Designing a nanobody against a bacterial acyl carrier protein

The chemical problem at this site on a bacterial acyl carrier protein is that greasy and charged side chains share one small, mostly helical surface. Methionines, leucines and isoleucines lie alongside aspartates, a lysine and an arginine. Covering the nonpolar groups takes water away from their charged neighbours too, so a binder has to balance shape against polar compensation.

The target sequence is: MPHNPGQIFELLVQHTREVIPELEAHEFIPADSLKALGANSMDRADIIMMTMSAISLRCALIDLARAGNMGELAALMHEKLAHA

The starting nanobody is: EVQLVESGGGLVQPGGSLRLSCAASRFTFSNYLMYWVRQAPGKGLEWVSEIFPRSGLKKYPDSVKGRFTISRDNAKNTLYLQMNSLRPEDTAVYYCAAYFVAIDDDGKVTQKEYRGQGTLVTVSS

Here is the predicted structure of the unmutated complex.
């Protein structure tokens, strides 16, 4: 059962809250970027890797690192799942 | 130079318990995903457990879930694996490993991976 981009976005949100608890009450939108939300370079890697694990995605991190916001990241992850 | 030194292996009877330790040095331990892999005689490497650095999320394959517990003590730069209800098929050399990933603002990915020398666990009657 493939995950759609909206479901992947919700997982990204869930993992962002786990890694940066200060964002628990933040209302996430697709235009949010992890950088602007205060995620450091290690936080970003953790959030992405936790989400890849949750959807059973295996791909090179460099392919995902170019996403400019969380919505784009979810769409890229969905795209990579289709080619897995 | 990064150092990962495992200890706590040995001979134990089926149903027994062992606690493995991994002493880490010369890197910022708290920033690394830490994990255990094992290699049974004549087999390839099998992932056994991992623990994420910030969230503390722990993951296990079905083969050890419920029997093994990974933990870390960032103040002591030490990783642990508590192994309970051991079976003969758990016989292997167990390796401590560390994985660092960072994704910079420009999208540059930095990855570093290290593995210790291993500690032998033998489960036999």
């Amino acid at each position: 059962m493939p995950h759609n981009p909206g479901q992947i976005f919700e997982l990204l949100v869930q993992h962002t809250r786990e890694v940066i608890p200060e964002l628990e009450a933040h209302e996430f939108i697709p235009a949010d970027s992890l950088k602007a939300l205060g995620a450091n370079s290690m936080d970003r890697a953790d959030i992405i890797m936790m989400t890849m694990s949750a959807i059973s995605l295996r791909c090179a991190l460099i392919d995902l690192a170019r996403a400019g916001n969380m919505g784009e990241l979810a769409a890229l992850m969905h795209e990579k799942l289709a080619h897995a | 130079e990064v150092q990962l030194v495992e200890s706590g292996g040995g001979l134990v009877q089926p149903g027994g318990s062992l606690r493995l330790s991994c002493a880490a040095s010369r890197f910022t331990f708290s920033n690394y995903l830490m994990y255990w892999v094992r290699q049974a005689p004549g087999k390839g490497l099998e992932w056994v457990s991992e623990i994420f650095p910030r969230s503390g999320l722990k993951k296990y394959p079905d083969s050890v879930k419920g029997r093994f517990t990974i933990s870390r003590d960032n103040a002591k730069n030490t990783l642990y694996l508590q192994m309970n209800s051991l079976r003969p098929e758990d016989t292997a050399v167990y390796y401590c490993a560390a994985y660092f990933v960072a994704i910079d603002d420009d999208g540059k990915v930095t990855q570093k991976e290290y593995r210790g020398q291993g500690t032998l666990v033998t489960v036999s009657s």

Numbering runs sequentially along each chain, with no antibody scheme. All structures and binding outcomes here are computed, and none has been measured. Target residues are labelled as such, and all others belong to the nanobody.

In the starting model, CDR2 rests F52 against target M49 and M50 and pairs R54 with target D43. CDR3 lays V101, I103 and V109 against nonpolar side chains, while D105 forms a salt bridge with target R44. Each variant is made from, and compared with, the best design so far, called the working design.

L57V/I103M is predicted to bind more weakly. In CDR2, valine touches target M50 just as leucine does. In CDR3, methionine keeps the isoleucine's backbone hydrogen bonds to target S41 and R44 and extends beyond target A45 to I48, L61 and A65. The contacts do not explain the loss, and either substitution could be responsible, but touching more residues is evidently no guarantee of improvement.

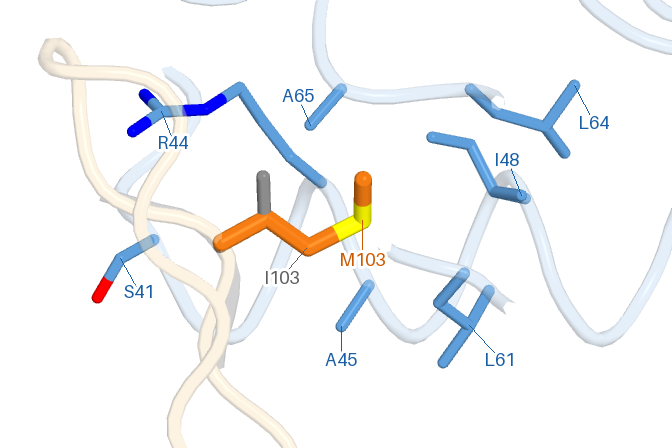
I103M near target S41, R44, A45, I48 and L61, with the old side chain gray, the new one orange and target residues blue. In every panel, a dashed line is a polar contact in that particular model; the text counts only contacts that most of the models share.

D105R is predicted to be strongly deleterious. The CDR3 aspartate lies against target K35 and pairs with target R44, whereas the arginine variant cannot be placed reliably on the target. A likely reason is that it trades a salt bridge for a positive charge beside two others.

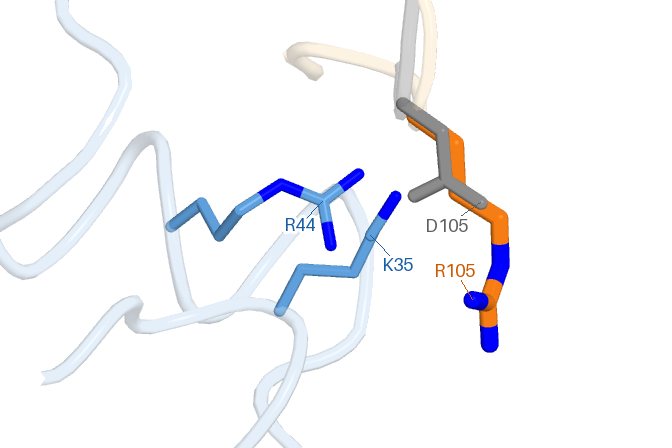
D105R with target K35 and R44.

The predicted effect of K59G is positive. The CDR2 lysine hydrogen bonds to target S53. Glycine makes no lasting contact, and the nanobody's E50 bonds to that serine instead. Removing a long, flexible side chain may let a better placed partner take over. K59G enters the working design.

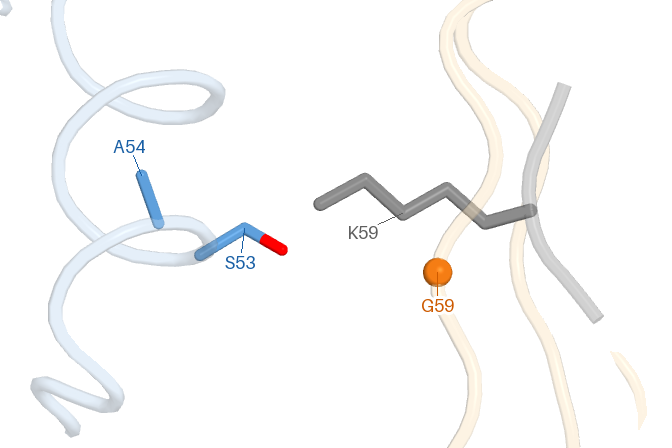
K59G beside target S53 and A54.

I103F is predicted to be deleterious. The backbone hydrogen bonds survive, and the side chain goes from touching target R44, A45 and A65 to touching target A45, I48, L61, L64 and A65. With only one substitution, the loss belongs to this position. Perhaps the compact, beta-branched isoleucine better supports the backbone geometry that those bonds need.

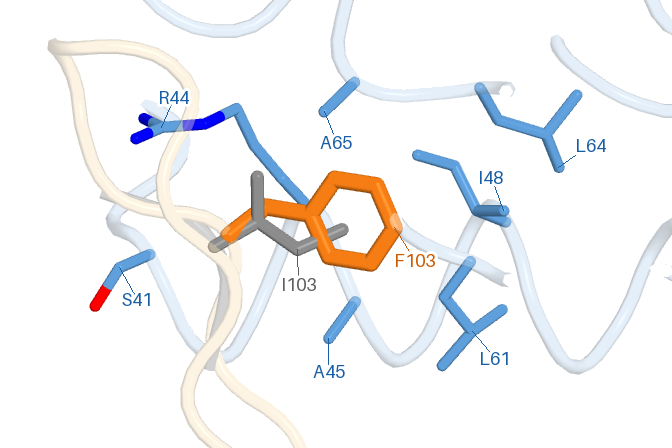
I103F among target S41, R44, A45, I48, L61, L64 and A65.

D105I/G107D is predicted to bind much more weakly. Isoleucine stays against target K35 and adds a backbone hydrogen bond to it, but gives up the salt bridge to target R44. G107, also in CDR3, only grazes target I62 and A65, while its aspartate replacement pairs with target K35 and R44 and touches target A65 and R66. These attractive contacts do not account for the result. The loop may need glycine's conformational freedom, although the two substitutions cannot be separated here.

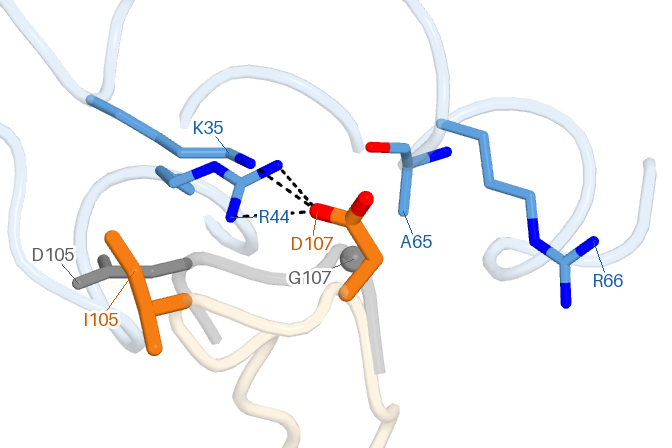
D105I/G107D with target K35, R44, A65 and R66.

L57N is predicted to be neutral. Asparagine preserves leucine's contact with target M50 and adds a hydrogen bond to target E18. That bond may only repay the cost of stripping water from both partners, as often happens with polar contacts. The working design keeps L57.

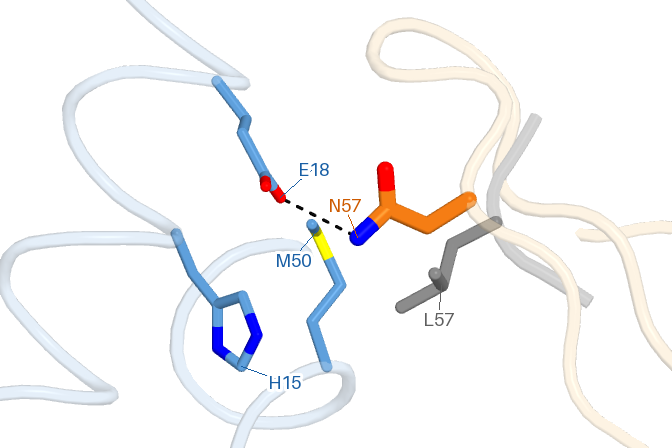
L57N near target H15, E18 and M50.

R54W has a large negative predicted effect. In the current working design, this CDR2 arginine leans on target M42 and forms a salt bridge with target D46. With tryptophan, no dependable bound arrangement emerges. An indole could in principle cover a methionine, but it cannot replace the charge, which is probably what this acidic patch needs.

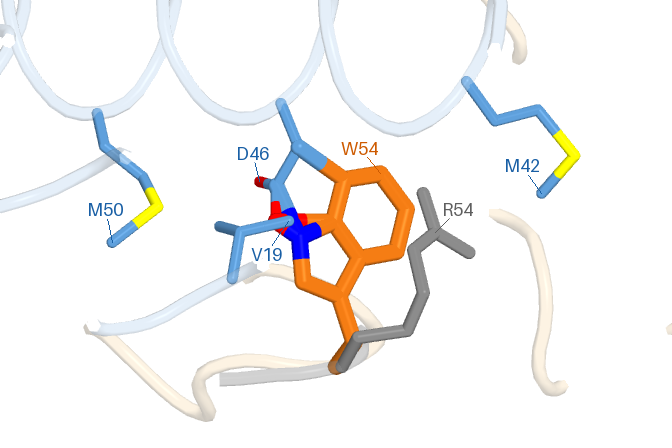
R54W with target V19, M42, D46 and M50.

F52N is predicted to be highly deleterious. The phenylalanine ring sits against target M49 and M50, and the asparagine variant has no convincing modelled complex. Flexible, polarizable methionines mould well to an aromatic face, so a small polar amide plausibly leaves them without a suitable partner.

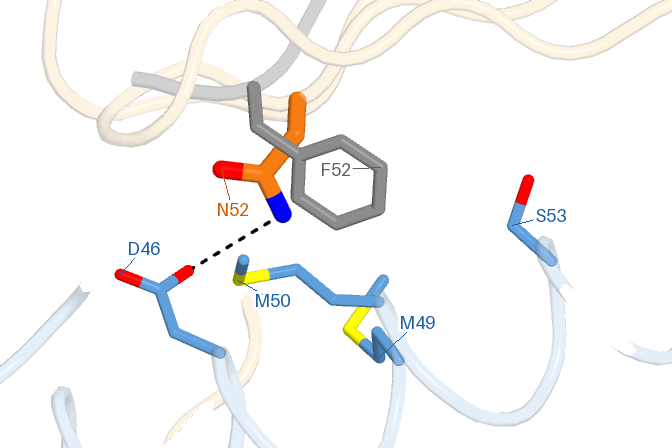
F52N with target D46, M49, M50 and S53.

Y99K is predicted to bind more tightly. The tyrosine, near the start of CDR3, touches target M49, while the lysine has no persistent partner on the target. The contacts leave this gain unexplained, though longer-range attraction to the target's acidic residues is one possibility. The working design now carries K59G/Y99K.

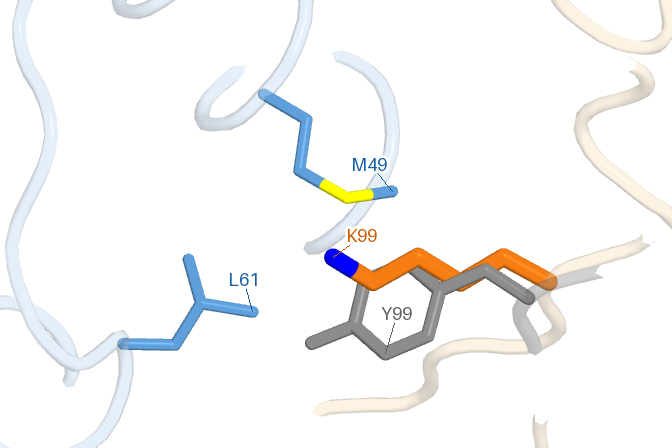
Y99K near target M49 and L61.

For R54D, the predicted effect is strongly negative. The arginine now bridges target D43 and D46 and hydrogen bonds to the backbone of target M42. With aspartate, the nanobody finds no well-defined position on the target, presumably because a carboxylate is repelled where the arginine was attracted.

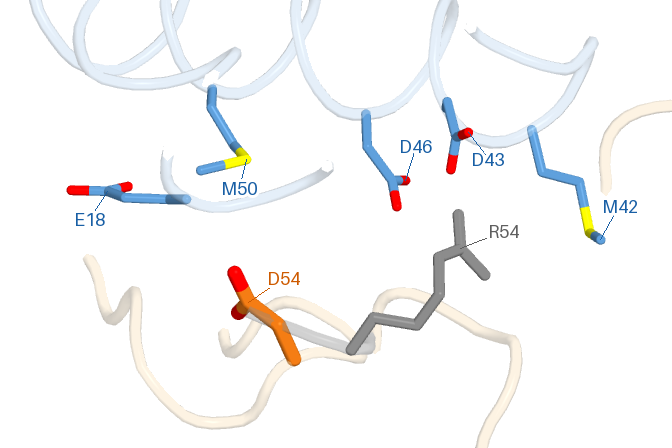
R54D laid onto the working design's pose, with target E18, M42, D43, D46 and M50.

R54N/A102H is predicted to bind far more weakly. Asparagine offers a hydrogen bond to target D46 in place of arginine's salt bridges and backbone contact. In CDR3, histidine keeps alanine's contact with target S41 and adds a hydrogen bond to it. Elsewhere, D105 gains a salt bridge to target K35, and I103 stops packing against target R44. The histidine may share the blame, but losing the positive charge at position 54 fits the tryptophan and aspartate results as well.

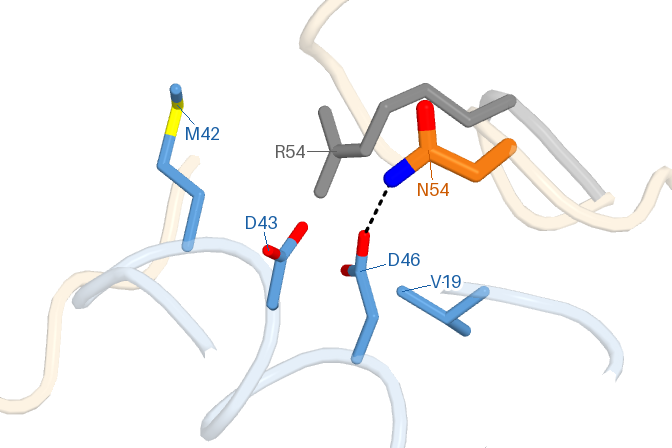
R54N with target V19, M42, D43 and D46.

F52L is predicted to be deleterious. Leucine still reaches target M49 and M50, while the nanobody's E50 exchanges its hydrogen bond with target S53 for a salt bridge with target R58. The penalty is smaller than with asparagine, which suggests that nonpolar bulk does part of the job and a broad, flat ring does it better.

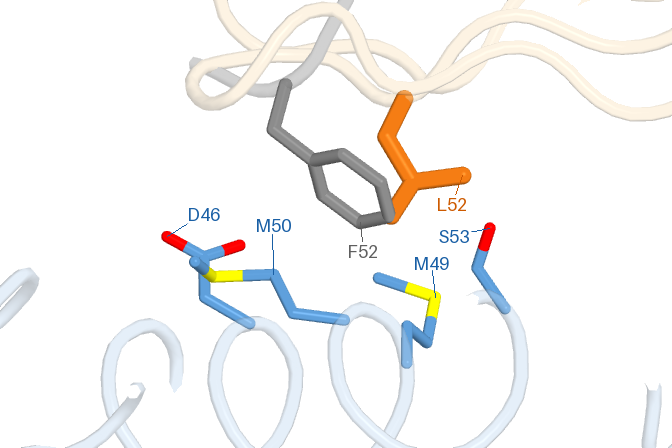
F52L with target D46, M49, M50 and S53.

The predicted effect of V101L/I103L is negative. V101 touches target A45, M49 and L61, but leucine retains only the methionine. At position 103, leucine keeps the backbone bonds and loses the packing against target R44 and A45. D104 also loses its backbone bond to target R44, although D105 gains a salt bridge to target K35. Both substitutions remove beta branching, so the loop may fit less closely despite staying hydrophobic. Their individual shares are unknown.

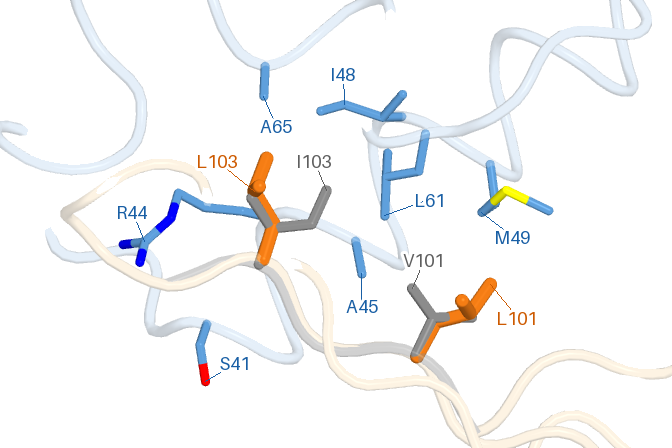
V101L/I103L among target S41, R44, A45, M49 and L61.

L57S/D105Y is predicted to be beneficial. Serine only brushes target E18 and M50, where leucine rested against the methionine. Tyrosine gives up the aspartate's salt bridge, but lies along target L34, K35 and R44 and hydrogen bonds to the backbone of target K35 and A39. Lysine and arginine have long aliphatic stems that can suit a ring, so a basic patch need not be met with an acid.

Other contacts shift too: S55 meets target E18, D104 bonds to target S41, and I103 reaches target L61 while losing its backbone bond to target R44. The contacts point toward the tyrosine, but neither substitution is tested alone. Both join the working design.

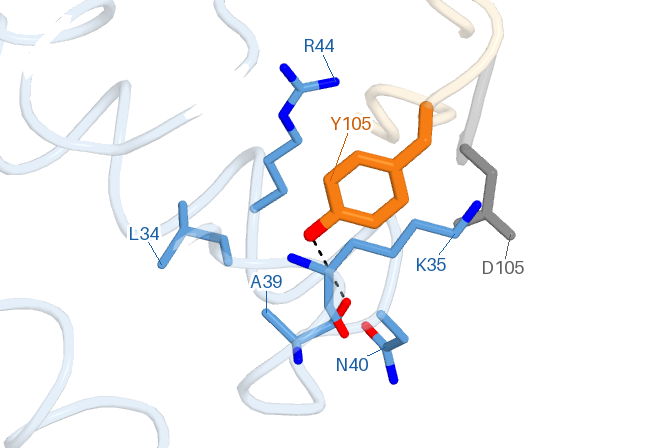
D105Y with target L34, K35, A39, N40 and R44.

S55N/Y105D is predicted to bind more weakly. Aspartate restores the salt bridge to target R44 at the expense of the tyrosine's wider packing and its bonds to the target backbone. In CDR2, asparagine adds a hydrogen bond to target E18 but loses serine's contact with target V19. Among other rearrangements, P53 leaves target D46, and R54 leaves target M42 for the backbone of target V19. The result is consistent with a preference for Y105, though the disturbance in CDR2 could also explain it.

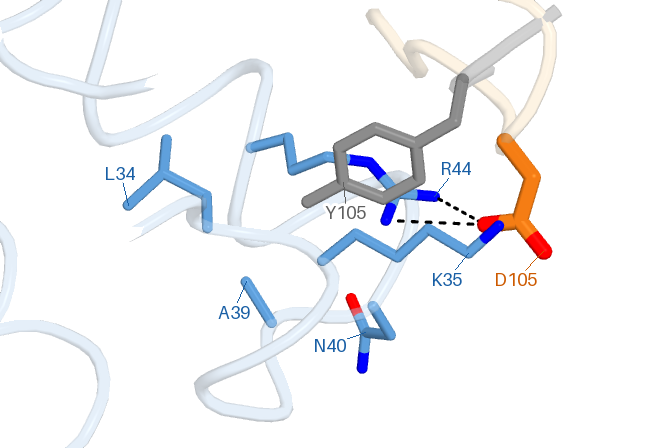
Y105D with target L34, K35, A39, N40 and R44.

G107W is predicted to be strongly deleterious. Where glycine hardly meets the target, tryptophan covers target L64 and A65 and bonds to the latter's backbone. I103 regains its bond to target R44, but D104 loses its bonds to target S41 and R44, and Y105 loses target L34. Accommodating the side chain seems to displace its neighbours. As with the variant containing G107D, new contacts here accompany a large predicted loss, suggesting that glycine serves the shape of the loop.

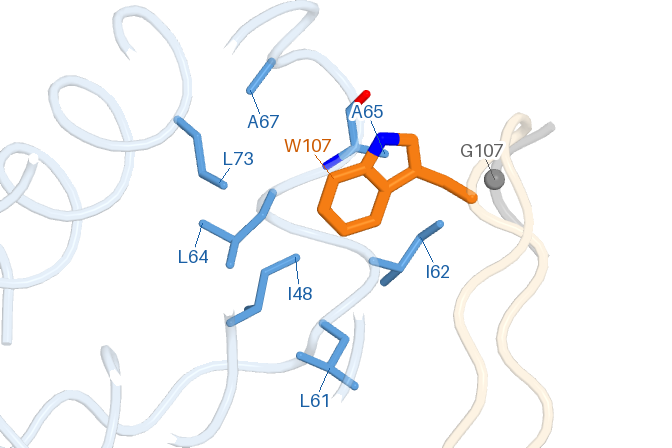
G107W near target I48, L61, I62, L64 and A65.

V109A is predicted to bind much more weakly. The CDR3 valine rests on target L61 and I62, whereas alanine maintains no contact, and the bond from D104 to target S41 also disappears. Removing just two methyl groups probably uncovers a hydrophobic patch and loosens the loop.

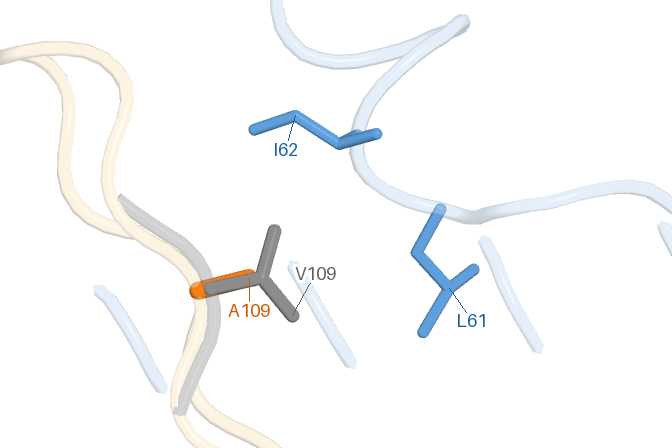
V109A beside target L61 and I62.

The best design overall is L57S/K59G/Y99K/D105Y. It is predicted to bind far more tightly than the starting nanobody, and its interface is modelled with confidence.

Its sequence is: EVQLVESGGGLVQPGGSLRLSCAASRFTFSNYLMYWVRQAPGKGLEWVSEIFPRSGSKGYPDSVKGRFTISRDNAKNTLYLQMNSLRPEDTAVYYCAAKFVAIDYDGKVTQKEYRGQGTLVTVSS

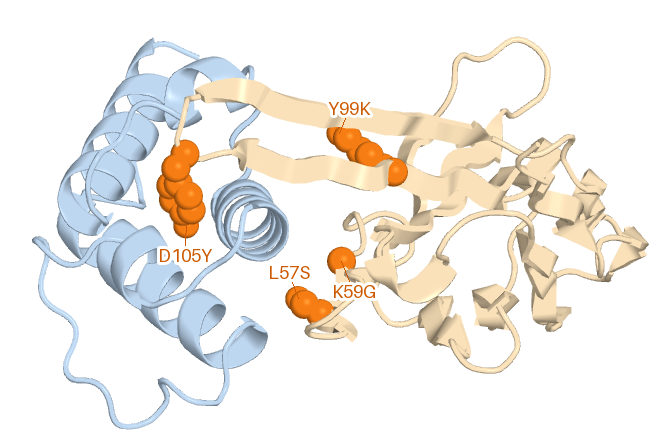
The whole final complex, with the target pale blue, the nanobody pale orange and the side chains that differ from the start as orange spheres.

The predictions favor a binder that matches this surface patch by patch. In CDR2, they call for an aromatic ring at position 52 against target M49 and M50, and a positively charged arginine at 54 against target D43 and D46. In CDR3, they favor the compact, beta-branched V101, I103 and V109 over target A45, M49, L61 and I62, with the I103 backbone bonded to that of target S41. Glycine is preferred at 107. Tyrosine appears to suit position 105, beside target L34, K35 and R44, although that evidence comes from paired substitutions. Position 57 tolerates a polar residue, and glycine at 59 and lysine at 99 are favored without steady contacts of their own.

The same predictions argue against removing the charge at 54, replacing the ring at 52, putting arginine at 105, shortening 109, or adding bulk at 103 or 107. Extra contacts from a single side chain are a poor guide on this target, so judge each substitution by what happens to the rest of its loop as well.